A helical surface that mixes hydrophobic side chains with polar and charged ones poses a double problem: a binder must cover the nonpolar groups without stranding the polar ones away from water or a partner. Here that surface belongs to a Zn-ribbon-containing, possibly RNA-binding protein from Porphyromonas macacae, and the binder is a 112-residue nanobody. All structures and binding outcomes below are computed, and none has been measured.

Target, possibly one domain of the protein: MRRAEPQRLGDVLDEWLTNEPELHERLMEAKLLQILPTALGPFEKFIAKKYVRDGILYLRMHSAAARQQLMTIREELRQKLNEQVGVELLRDIDIR

Starting nanobody: EVQLVESGGGLVQAGGSLRLSCVASGIIVSRVPMAWYRQPPGNERDWVATIAKGSTLYADSVKGRFTVSRDNAKNTLYLQMNSLEPEDTATYYCWDMFRQIWGQGTLVTVSS

Backbone model:
């Protein structure tokens, strides 16, 4: 006799999103950009341009000093952002 | 659990100096980007300085007068404030960037 388990709405959405990988990636990129101002803290005011492409967060900064400091924590920031998004979205952060 | 406790605030005459301390528990201050913010009376919190690894960055209004440092043995972040001005009057907070946790604040009042 087959066991029947309750199917959560979240499980159905996860299955659907698994079959739509481009949509899932776009949704996660949008989530990342929504949380980014808070996650960047004091560095946010030095950002001239920000966008995500192909798993890379691009940050263009108008302060060389802020850019150099942010570069010292680039990998830690990448890990923190992925944790907050809930998936390994970013493979790198490109700070210029 | 992470806690940040600021101390060292008080009343000081213009031109004077104070050193603020932020004692941390639950994190290692040398491994976490930390910042000092201040909230002048009736105003929003303003960024003062950030320390990440060996790099420090200062707001223009305090550059040359304030210095951030750490004592890793005491797990403590410091803000040395020199040449204080009445405009420096504020409650000063330390802040953990990655956990986004604030301390309780310490009041600095600079009289003219």
């Amino acid at each position: 006799m087959r066991r029947a388990e309750p199917q959560r709405l979240g499980d159905v959405l996860d299955e659907w999103l698994t079959n739509e990988p481009e949509l899932h990636e776009r949704l996660m990129e949008a989530k990342l950009l929504q949380i980014l101002p808070t996650a960047l803290g004091p560095f946010e005011k030095f950002i001239a341009k920000k966008y995500v492409r192909d798993g890379i967060l691009y940050l263009r900064m108008h302060s060389a000093a802020a850019r150099q400091q942010l570069m010292t924590i680039r990998e830690e920031l990448r890990q923190k952002l992925n944790e907050q998004v809930g998936v390994e979205l970013l493979r790198d952060i490109d700070i210029r | 659990e992470v806690q940040l406790v600021e101390s060292g605030g008080g009343l000081v005459q213009a031109g004077g100096s104070l050193r603020l301390s932020c004692v941390a528990s639950g994190i290692i201050v040398s491994r976490v980007p930390m910042a000092w913010y201040r909230q002048p009376p009736g105003n929003e919190r303003d960024w003062v300085a950030t320390i990440a690894k060996g790099s420090t960055l200062y707001a223009d209004s305090v550059k040359g007068r304030f210095t951030v440092s750490r004592d890793n043995a005491k797990n403590t972040l410091y803000l040395q404030m020199n040449s204080l001005e009445p405009e420096d009057t504020a409650t000063y907070y330390c802040w953990d960037m990655f956990r986004q946790i604030w301390g309780q604040g310490t009041l600095v009042t600079v009289s003219s």

Numbering runs sequentially along each chain, without an antibody scheme. The nanobody's CDR2 lies near target F43 and Q69, its CDR3 spans target T38 to F43 and I73 to K80, and its framework W47 rests on target P42, K45 and F46. Each variant is built from and compared with the template, the best design so far. All mutations are in the nanobody.

L57E, in CDR2, is predicted to bind far more weakly. Leucine sits against target A65 and A66, while the glutamate variant has no reliable pose. Alanines offer a carboxylate no partner, so burying the charge is probably costly.

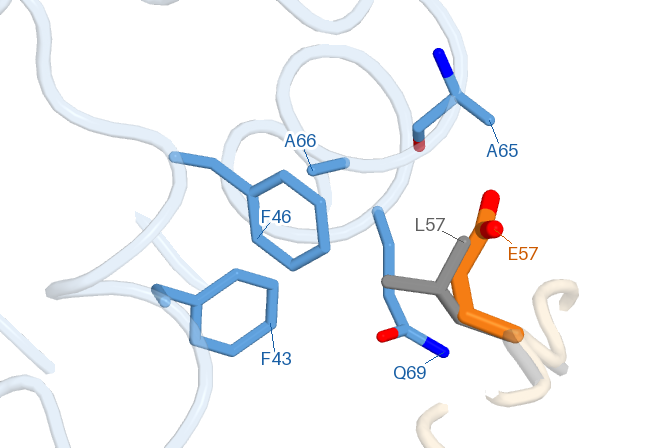
L57E laid onto the template's pose, with the old side chain gray, the new one orange, and target F43, F46, A65, A66 and Q69 blue. These views use one predicted model apiece and draw its polar contacts as dashes; only those that persist from model to model count as bonds in the text.

With P33L, in CDR1, predicted binding is weaker. Proline touches target I73, and with leucine the binding mode becomes uncertain. The compact ring may fit better or usefully restrain the backbone.

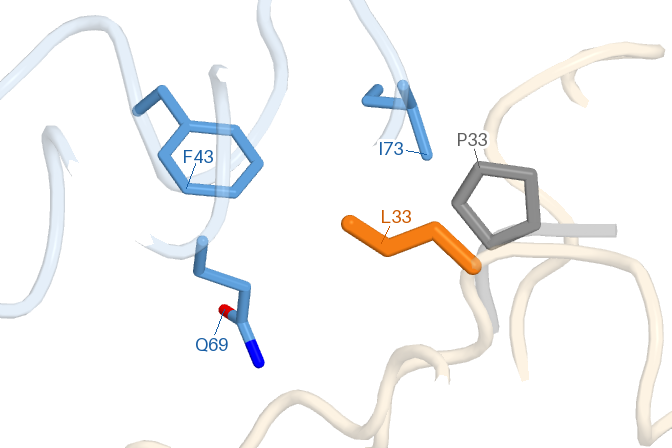
P33L beside target F43, Q69 and I73.

L57F makes predicted binding much weaker. The side chain facing target A65 and A66 stays hydrophobic, yet the complex cannot be placed with confidence. Size and shape evidently seem to matter here as well as polarity.

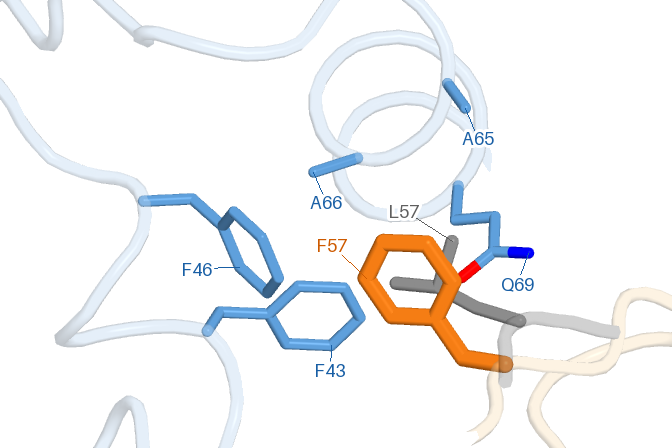
L57F with target F43, F46, A65, A66 and Q69.

The variant combining S55R and F98M is predicted to bind far more weakly. In the template, the S55 backbone hydrogen-bonds to target Q69, and F98 in CDR3 lies against target I73, E76, L77 and K80. No dependable pose emerges, and this pair alone cannot show which mutation is responsible.

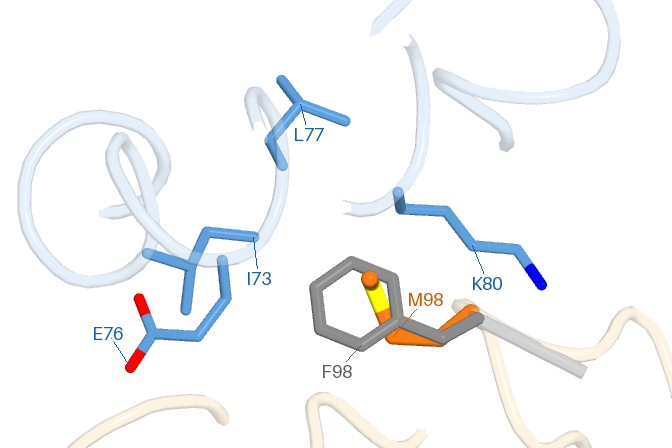
F98M from the double variant, laid onto the template's pose near target I73, E76, L77 and K80.

T50L, in CDR2, weakens predicted binding. Threonine contacts target F43 and Q69, with a backbone hydrogen bond to the latter. Leucine keeps the packing and adds target P42, but loses that bond. Nanobody D46 also gains a salt bridge to target K45, and L57 reaches target F46. The added contacts may not repay the disturbed backbone geometry.

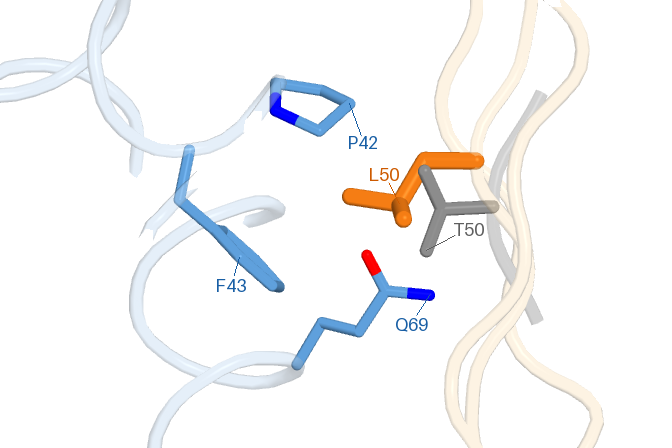
T50L next to target P42, F43 and Q69.

For S55Y, predicted binding is far weaker. The model no longer settles on an arrangement, possibly because a bulky ring disturbs the close approach that lets serine's backbone bond to target Q69.

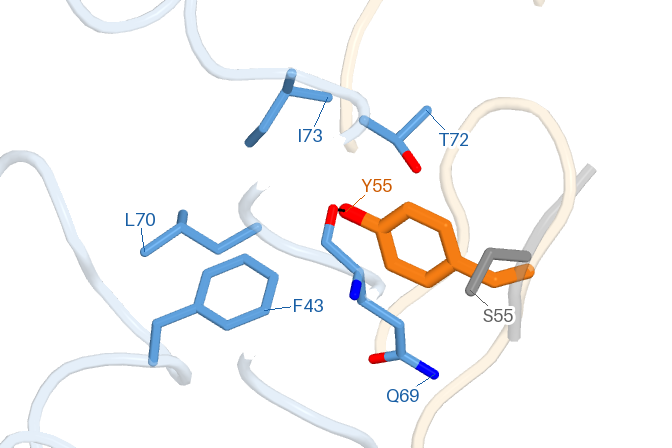
S55Y among target F43, Q69, L70, T72 and I73.

F98G is predicted to bind much more weakly. Glycine removes the ring that covers target I73, E76, L77 and K80, leaving no trustworthy pose. Lost packing and a floppier loop could both contribute.

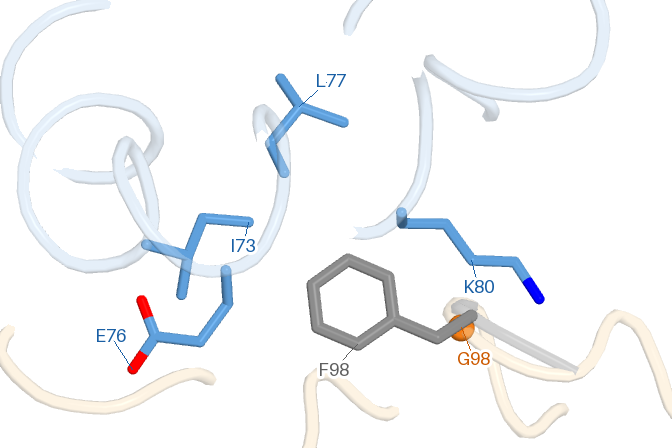
F98G laid onto the template's pose, facing target I73, E76, L77 and K80.

F98M alone gives far weaker predicted binding. The interface is again unresolved, which suggests that a flexible hydrophobic chain cannot replace the broad ring over target I73 and L77. This mutation could by itself account for the earlier double variant's decline.

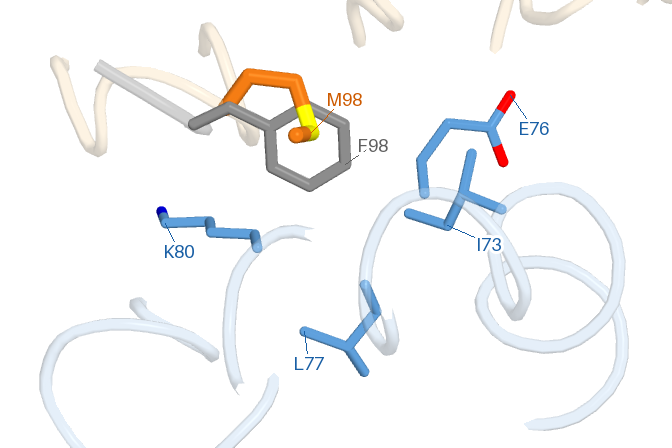
F98M with target I73, E76, L77 and K80.

With S55K, the nanobody is predicted to bind far more weakly. Its placement is too uncertain to follow the bond to target Q69. Lysine and tyrosine differ chemically but are both much larger than serine, so size is a plausible common cause.

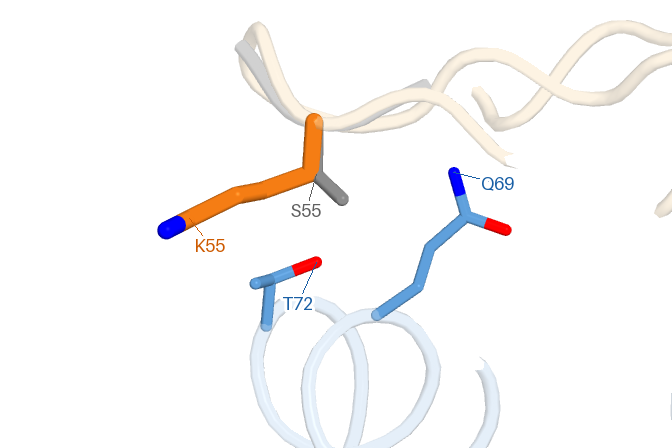
S55K laid onto the template's pose beside target Q69 and T72.

Together, K53Q and R99N make predicted binding stronger. K53 in CDR2 forms a salt bridge with target E76 and a hydrogen bond to the backbone of target T72, whereas glutamine simply leans on T72. Position 99 makes no lasting target contact before or after. The contacts do not explain the gain, and neither mutation can be credited alone. Both enter the template.

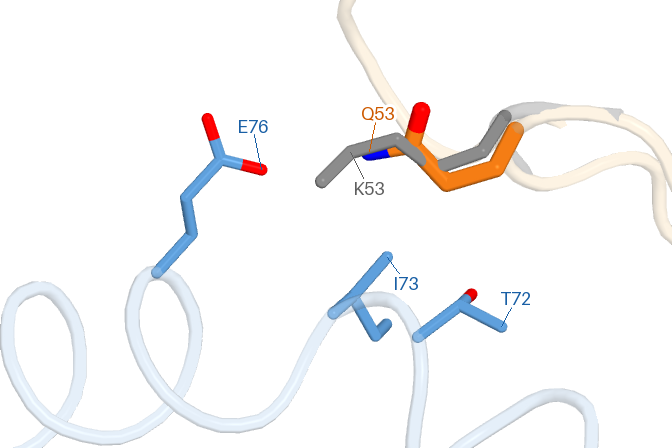
K53Q near target T72, I73 and E76.

A52V is predicted to bind more tightly. Both alanine and valine at this CDR2 position touch target Q69, and valine's extra methyl groups may fill the space better. The gain comes despite losses elsewhere: the T50 backbone bond to target Q69, and the packing of Q53 on target T72 and of L57 on target A65. V52 is carried forward.

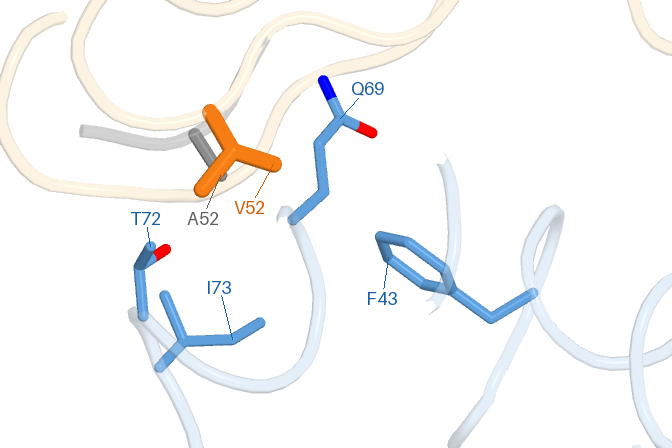
A52V with target F43, Q69, T72 and I73.

F98W strengthens predicted binding. In the current template, phenylalanine contacts target I73, E76 and K80 but no longer L77. Tryptophan keeps those contacts and reaches L77, its larger ring probably covering more of the helix, including the nonpolar stems of the charged residues. W98 joins the template.

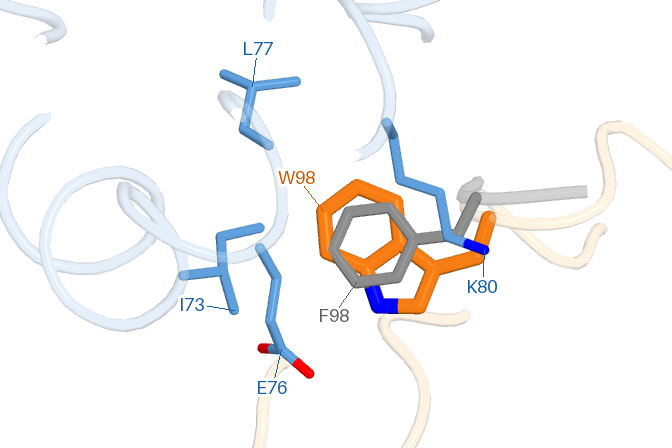
F98W against target I73, E76, L77 and K80.

When T50L is paired with L57Y, predicted binding is far weaker. In the template, T50 meets target P42 and F43, and L57 meets target A66, but the variant yields no convincing complex. Either mutation could contribute, since T50L and an aromatic ring at 57 each weakened predicted binding earlier.

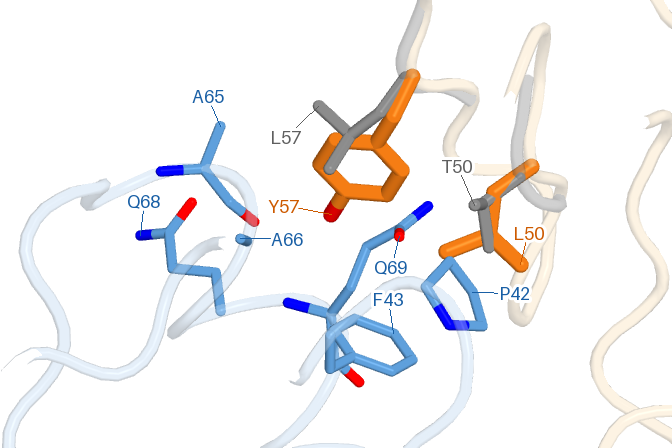
T50L and L57Y laid onto the template's pose, with target P42, F43, A65, A66, Q68 and Q69.

Q53Y leaves predicted binding essentially unchanged. Glutamine now only grazes target T72, while tyrosine lies against both T72 and I73. The extra contact brings no clear benefit, so the template keeps Q53.

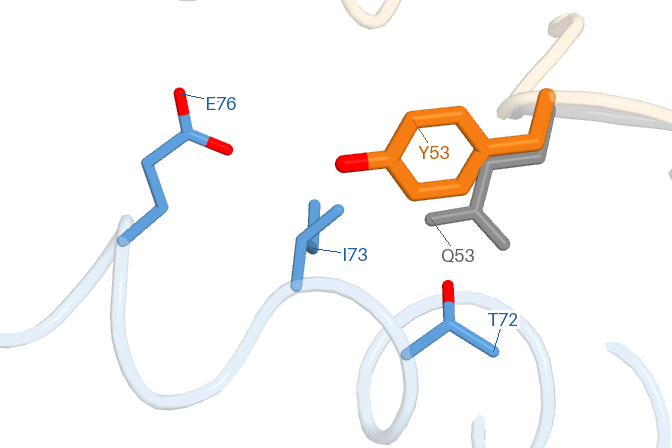
Q53Y beside target T72, I73 and E76.

The W98M variant is predicted to bind more weakly. Methionine still touches target E76 and makes a backbone hydrogen bond to target K80, but gives up tryptophan's packing on I73, L77 and K80. This again points to the value of a broad aromatic face, and W98 stays.

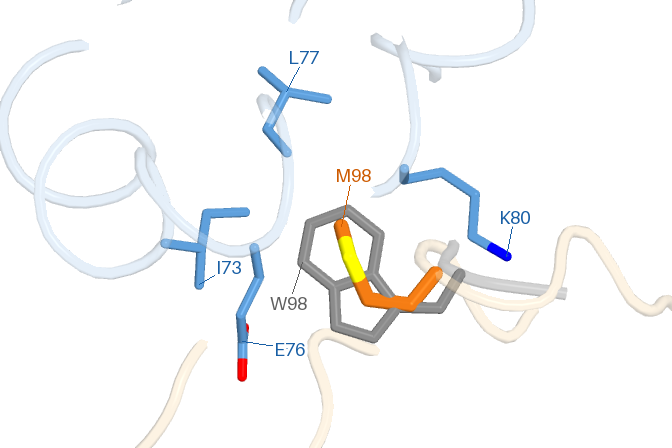
W98M facing target I73, E76, L77 and K80.

With T50I, predicted binding is stronger. Isoleucine retains threonine's contacts with target P42 and F43 and restores the backbone bond to target Q69. Target K45 trades its contact with nanobody W47 for a salt bridge with D46, although T50L formed that bridge too without a net gain. Unlike leucine, isoleucine branches at the beta carbon as threonine does, so it may add hydrophobic surface while preserving backbone shape. I50 is kept.

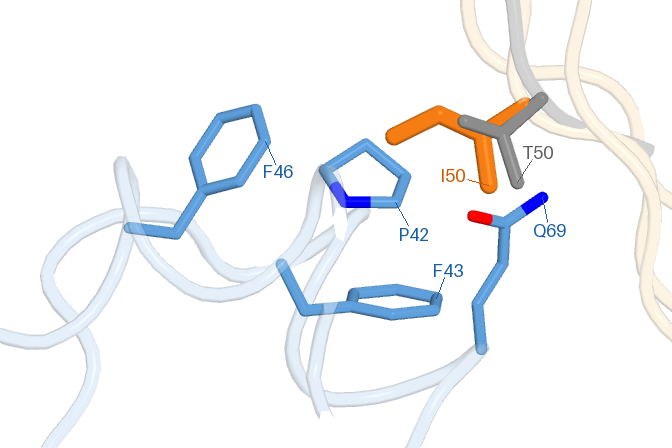
T50I with target P42, F43, F46 and Q69.

The best design overall carries T50I, A52V, K53Q, F98W and R99N. It is predicted to bind far more tightly than the starting nanobody, through a confidently modelled interface.

Final nanobody: EVQLVESGGGLVQAGGSLRLSCVASGIIVSRVPMAWYRQPPGNERDWVAIIVQGSTLYADSVKGRFTVSRDNAKNTLYLQMNSLEPEDTATYYCWDMWNQIWGQGTLVTVSS

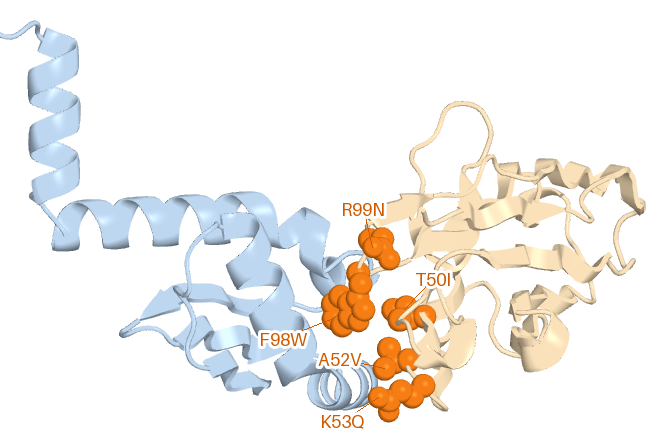
The final complex, with the target pale blue, the nanobody pale orange and the mutated side chains as orange spheres.

For this target, the predictions favor closely fitted hydrophobic side chains supported by backbone hydrogen bonds. Nanobody position 98 calls for a large aromatic, with tryptophan the best tried, over target I73, E76, L77 and K80. Beta-branched I50 and V52 suit the patch around target P42, F43 and Q69. Serine is preferred at 55 beside target Q69, leucine at 57 against target F46 and A66, and proline at 33 against target I73. Nanobody Y37, W47, W95, M97 and Q100 complete the packing, although no variant tests them.

The predictions argue against large residues at 55, glutamate or an aromatic ring at 57, leucine at 33 or 50, and loss of the ring at 98. Position 53 is more tolerant, and its salt bridge to target E76 appears dispensable.